The target is a bacterial DUF4258 domain-containing protein.

Target sequence: MKTTKYFKATRIRPDRKIIKDEWIQYVVQHPEREQIQTDGRIKRWARIEEMEGRYLRVILLADGETIHNVFFDRGFKP

Starting binder sequence: SEKERQLATIERFVKEADTPHEREFFRLTLAFMKNKKKMTPESIRRYRYAQDKVPGEEVPEEDFRINLEFLRNFQ

The predicted pose of the binder on its target:
């Protein structure tokens, strides 16, 4: 799993440590919604069953592989 | 220790930053972690600005608050 420095830096926080790599990979592979930003970055969302169906947002670089940011998106409306 | 490893990682990212905004974000992160900079309204505004420029999308207010709390308690 390729990741940016920003991703690695924020991962040290307890609220980011609880986000398992397997959840990130799941969202990347099976998004329920996708948006491509004007700068080419890609936002993907999917529910994580282990977290009571909360939506995890994953932001990818334009290469579609490199993980830049992840967090549970309480504002996301399916 | 884990704290020493975390500090070393951020120190390395300051040196390896790809953009001025990324460098400023890591530099301020490190300064707050080491208690070398006070969290004032001004320094917090600079930190928010730098952080928002790194992801390319404004960071939600709650995420920013959690980050500040983590950094404040790192000391």

Every structure and binding effect described here is a computational prediction, not a measurement.

Round 1 changes the binder's Gln51 to Thr, and the predicted call is: worse. From helix 3, Gln51 lies against target Tyr6 and hydrogen bonds to it. Threonine hardly reaches that ring, probably because it is shorter, and binder Pro60 also loses touch with target Phe71. The starting design remains the parent, the best design so far, on which the next round builds.

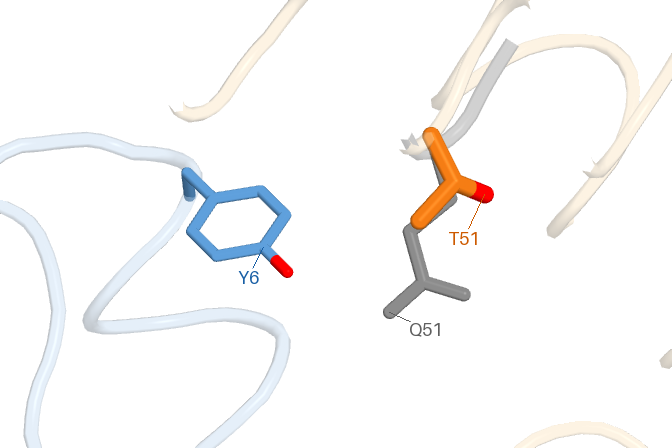
Gln51 to Thr beside target Tyr6, with the old side chain in gray, the new one in orange and the target in blue. Each close-up shows one of several predicted models, with close polar atoms joined by dashes; the text follows the consensus of the predictions, so the two can differ.

In round 2, Phe13 to Leu with Asn67 to Ala in the binder is expected to lower affinity sharply. In the parent, Phe13 on helix 1 covers target Lys5, Lys8 and Ala9, while Asn67 on helix 4 meets target Arg13. The variant cannot be placed reliably on the target, so there are no new contacts to inspect, and neither replacement can be blamed alone.

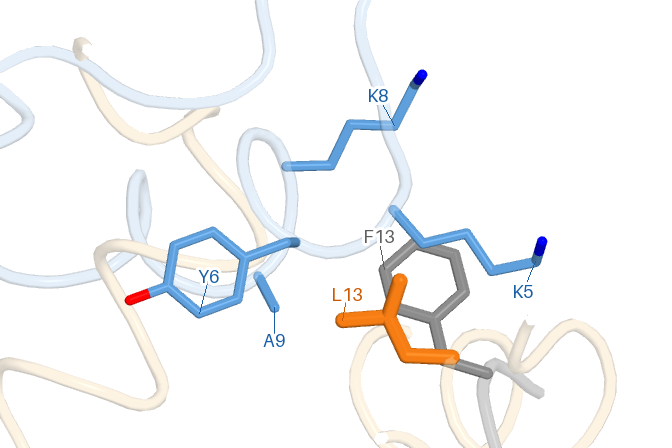
Phe13 to Leu, overlaid on the parent's pose, with target Lys5, Tyr6, Lys8 and Ala9.

Against the parent, round 3's Phe13 to Glu is predicted to make a far poorer binder. No convincing bound arrangement emerges. An acid might seem suited to target Lys5 and Lys8, but much of a lysine is hydrocarbon. Those stems and target Ala9 probably want a nonpolar cover, which glutamate cannot supply.

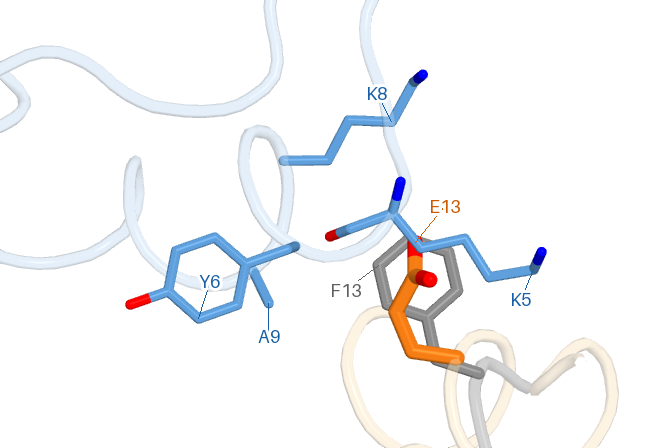
Phe13 to Glu, overlaid on the parent's pose, with target Lys5, Tyr6, Lys8 and Ala9.

Round 4 pairs Glu2 to Asn with Phe70 to Glu, and the computed call is: much worse. Binder Glu2, on helix 1, forms a salt bridge with target Lys17, and Phe70, on helix 4, rests on target Ile12, Arg13 and Pro14. The variant's position is uncertain. Losing either the charge pair or the aromatic surface could be responsible.

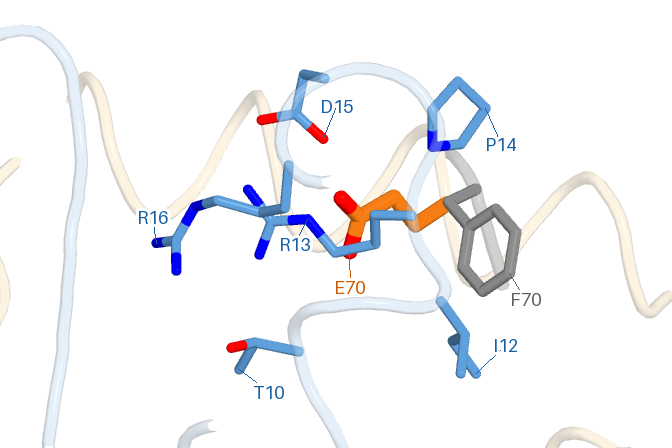
Phe70 to Glu, overlaid on the parent's pose, near target Ile12, Arg13, Pro14 and Asp15.

In round 5, combining Ile10 to Tyr, Glu22 to Gln and Glu62 to Asp is expected to weaken binding greatly. The parent's Ile10, on helix 1, sits against target Ala9, whereas Glu22 on helix 2 and Glu62 on helix 4 only graze target Lys5 and Arg74, respectively. Crowding by tyrosine is plausible, but with combined replacements and no dependable model of the complex, it remains a guess.

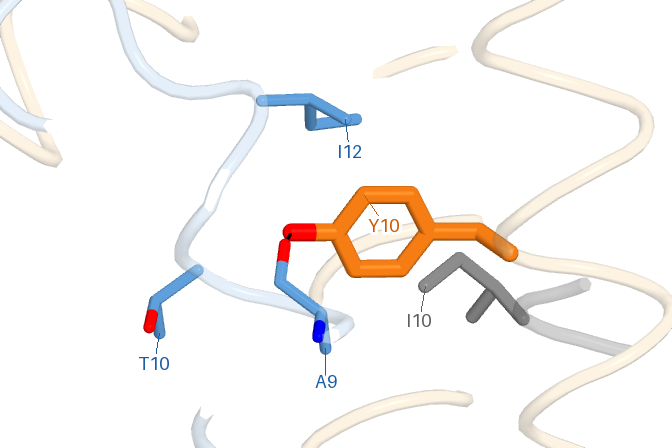
Ile10 to Tyr with target Ala9, Thr10 and Ile12.

Round 6 brings Glu2 to Tyr, Gln51 to Leu and Asn67 to Asp, predicted to leave a much poorer binder than the parent. The original residues meet target Lys17, Tyr6 and Arg13, respectively. Tyrosine cannot keep the salt bridge, nor leucine the side-chain hydrogen bond. Either loss could matter, though the variant has no trustworthy pose in which to check.

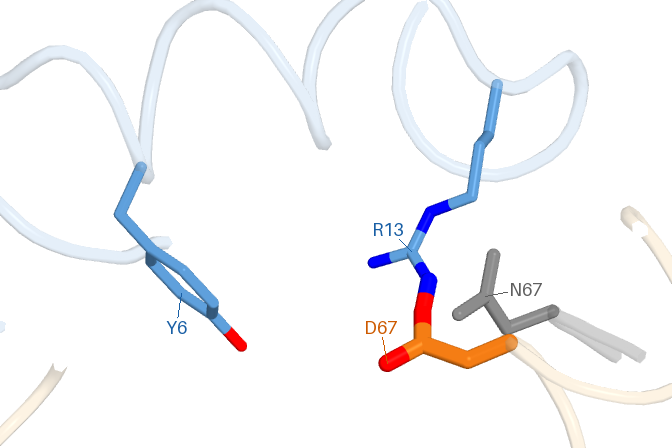
Asn67 to Asp with target Tyr6 and Arg13.

For round 7, Phe13 to Tyr, Glu22 to Lys and Phe25 to Ser, the predicted call is: far worse. The set adds a hydroxyl to a packing ring, puts positive charge near target Lys5, and removes the helix 2 ring that leans on target Tyr6. Any of these might hurt, and how the variant would sit is unresolved. The parent is still the starting design.

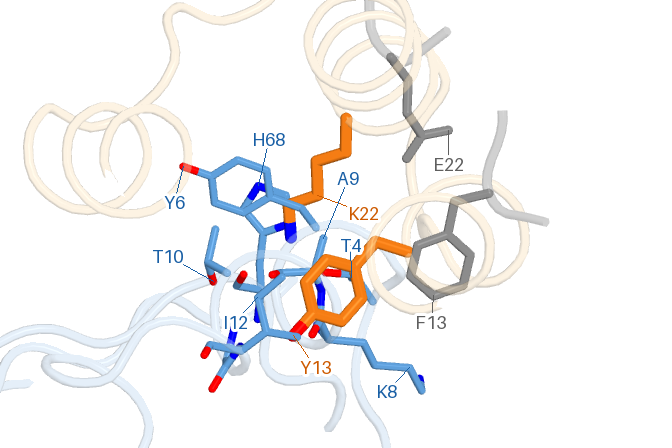
Phe13 to Tyr and Glu22 to Lys, overlaid on the parent's pose, with target residues including Tyr6, Lys8 and Ala9.

In round 8, Phe13 to Leu with Lys38 to Ala is expected to leave affinity about intact. Leucine covers target Lys5, Lys8 and Ala9 as phenylalanine does, and binder loop position 38 has no lasting contact either way. Binder Ile10 and Met33 pick up target Ile12, while Val54 loses its backbone hydrogen bond to target His68. A nonpolar side chain without a ring can evidently serve at position 13, so round 2's result seems to depend on the combination. The parent is kept.

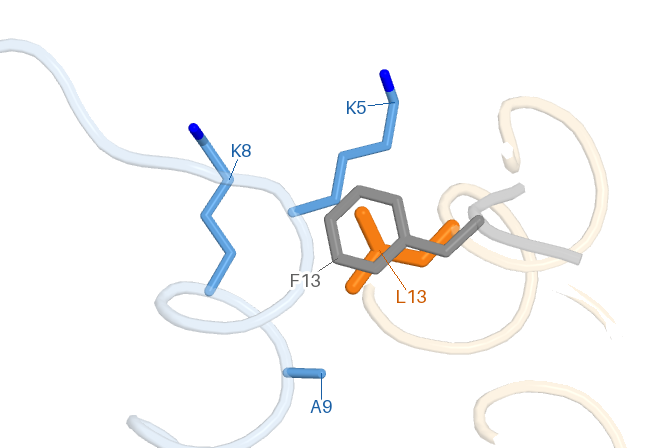
Phe13 to Leu with target Lys5, Lys8 and Ala9.

Against the parent, round 9's Pro55 to Gly is predicted to give a better binder. In the loop after helix 3, proline touches target Tyr6 and makes a backbone hydrogen bond to target Arg41. Glycine only brushes these residues and target His68, but elsewhere binder Ile10 gains packing against target Ile12, and binder Glu22 a salt bridge to target Lys5. A more flexible loop may let the helices settle differently. This variant becomes the parent.

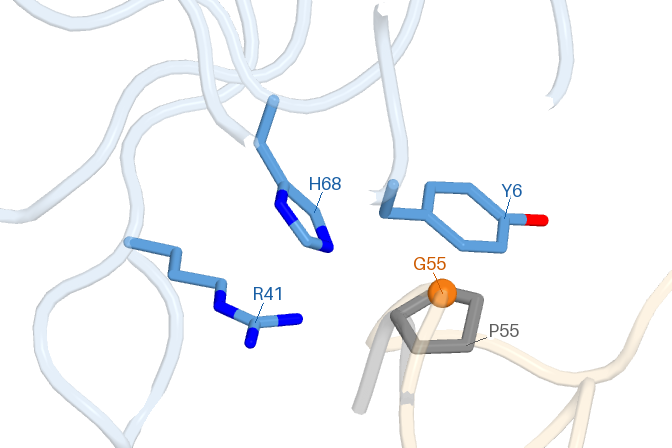
Pro55 to Gly with target Tyr6, Arg41 and His68.

Round 10 tries Glu42 to Arg with Pro60 to Asp, and the computed call is: better. Position 42, on helix 3, has no stable contact with the target before or after. Loop residue Pro60 has none in this parent either, while aspartate comes just within reach of target Arg74. Charge attraction may help, but the contact is marginal and neither replacement is tested alone. Both are carried forward.

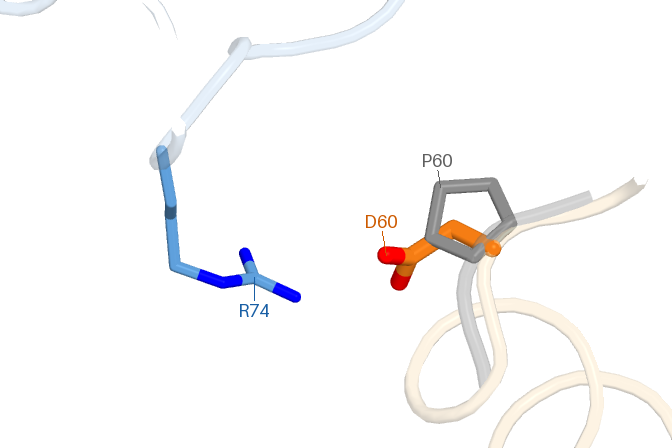
Pro60 to Asp with target Arg74.

In round 11, Gln6 to Ile with Phe26 to Met is expected to reduce affinity severely. Binder Gln6, on helix 1, lies against target Ile12, and Phe26, on helix 2, against target Lys5 and Ala9. Flexible methionine may substitute poorly for a flat ring, or branched isoleucine may fit badly. With no reliable placement of the variant, the cause stays open.

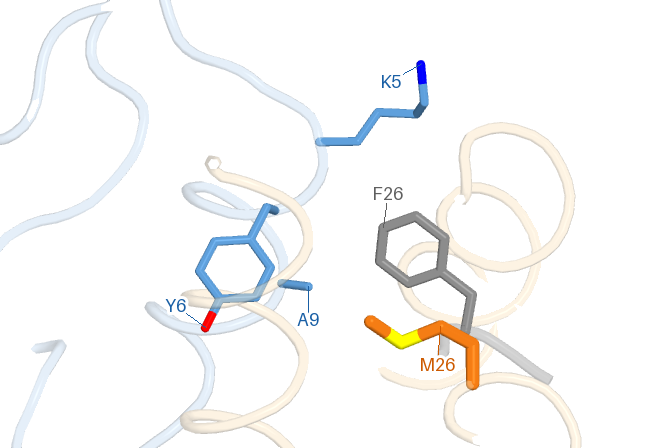
Phe26 to Met, overlaid on the parent's pose, with target Lys5, Tyr6 and Ala9.

Round 12's Leu68 to Met is predicted to leave the binder about as good as its parent. Neither side chain at this helix 4 position steadily engages the target, which fits the result. A backbone hydrogen bond appears between binder Gly56 and target Gln37 without evident benefit, and the replacement is not kept.

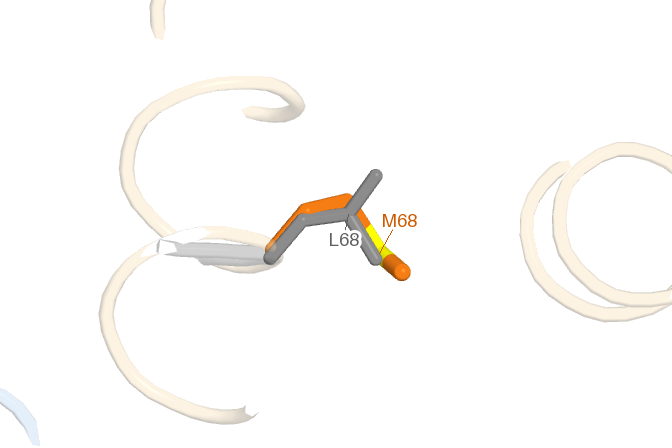
Leu68 to Met, with no target residue near enough to be drawn.

For round 13, Gln6 to Asn, the predicted call is: no real difference. Asparagine keeps the amide on a shorter stem and still lies against target Ile12, so the extra reach appears unnecessary. The parent retains Gln6.

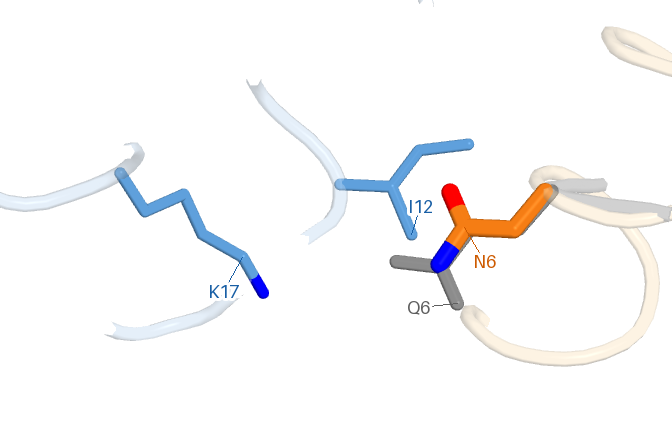
Gln6 to Asn with target Ile12 and Lys17.

In round 14, Gln6 to Asn, Ala31 to Leu and Asn67 to Ala together are expected to raise affinity. Asn6 stays against target Ile12, position 31 on helix 2 has no persistent target contact either way, and Ala67 keeps only a faint touch on target Arg13. Elsewhere, binder Gly55 gains a backbone hydrogen bond to target His68, and binder Ile66 settles against target Asp15. Since Asn6 alone is neutral, the gain probably involves the other replacements or the combination. Ala67, also present in round 2, is evidently tolerated in this setting. All three enter the new parent.

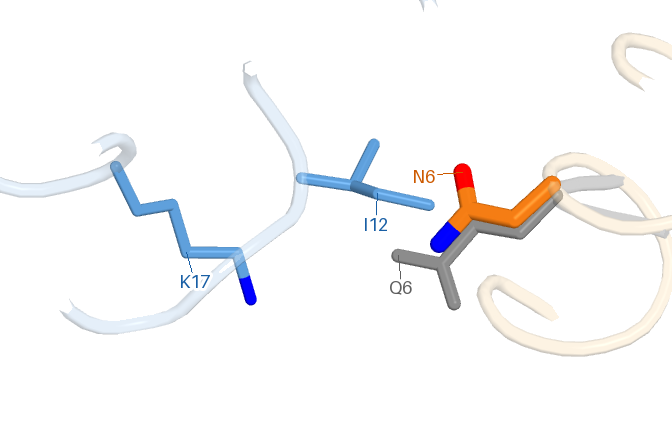
Gln6 to Asn beside target Ile12 and Lys17.

Against that parent, round 15's Val54 to Leu is predicted to make a far poorer binder. At the end of helix 3, valine presses on target Tyr6 and forms backbone hydrogen bonds with target Arg41 and His68. Leucine keeps Tyr6 and His68 but loses Arg41, and binder Gly55 loses its own bond to His68. The larger side chain may push this stretch of backbone out of position, so a side-chain replacement can cost main-chain contacts.

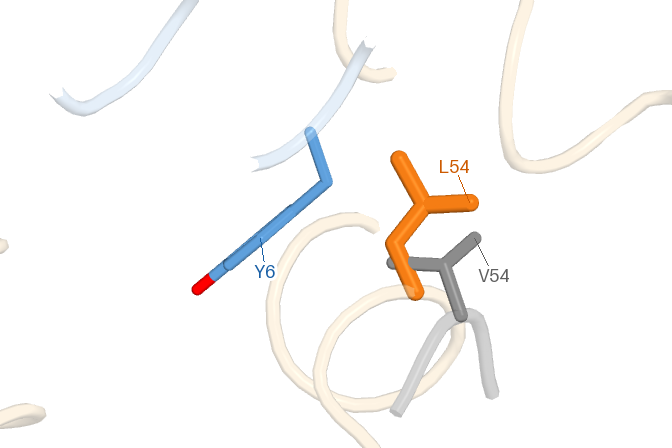
Val54 to Leu with target Tyr6.

Round 16 combines Glu22 to Tyr, Glu57 to Asp and Asp60 to Tyr, and the computed call is: much worse. In the parent's loop, Glu57 forms a salt bridge with target Arg57, makes a backbone hydrogen bond to target Asn69 and lies on target Phe71. Binder Asp60 now pairs with target Arg74, while Glu22 only skims target Lys5. The variant has no credible bound position. Shortening one loop acid and removing another is a likely cause, though neither is isolated.

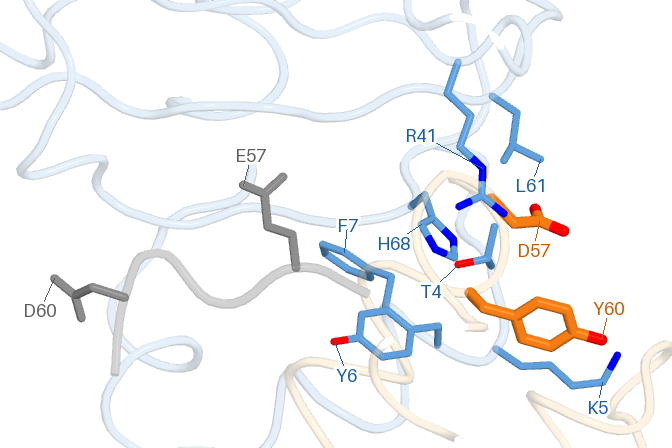
Glu57 to Asp and Asp60 to Tyr, overlaid on the parent's pose, with target residues including Lys5, Tyr6, Arg41 and His68.

The best design overall comes from round 14 and is predicted to bind far better than the start, with a confidently modelled interface. It carries Gln6 to Asn, Ala31 to Leu, Glu42 to Arg, Pro55 to Gly, Pro60 to Asp and Asn67 to Ala.

Final binder sequence: SEKERNLATIERFVKEADTPHEREFFRLTLLFMKNKKKMTPRSIRRYRYAQDKVGGEEVDEEDFRIALEFLRNFQ

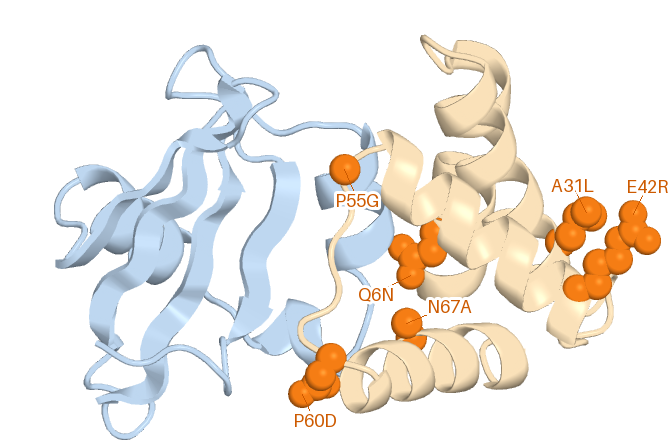
The whole final complex, with the target in pale blue, the binder in pale orange and the side chains that differ from the start as orange spheres.

Against this target, the predictions favor nonpolar cover for the stretch from Lys5 to Pro14, supplied by binder Ile10, Phe13, Phe25, Phe26 and Phe70. Leucine can serve at position 13 in at least one setting, while the others are changed only in combinations, so their individual needs are less certain. Beside target Tyr6, the favored binder residues are a long hydrogen-bonding Gln51, a compact Val54 and a flexible Gly55, with the backbone of the latter two meeting target Arg41 and His68.

Around this packing, the models favor acids facing the target's basic residues: binder Glu2 with target Lys17, Asp18 with target Lys5, Glu57 with target Arg57, Glu58 with target Arg13 and Arg16, and Asp60, Glu62 and Asp63 with target Arg74. In the binder, they argue against an acid at position 13, a short threonine at 51 and a bulkier leucine at 54, and more tentatively against stripping away the other interface rings or shortening and removing the loop's acids.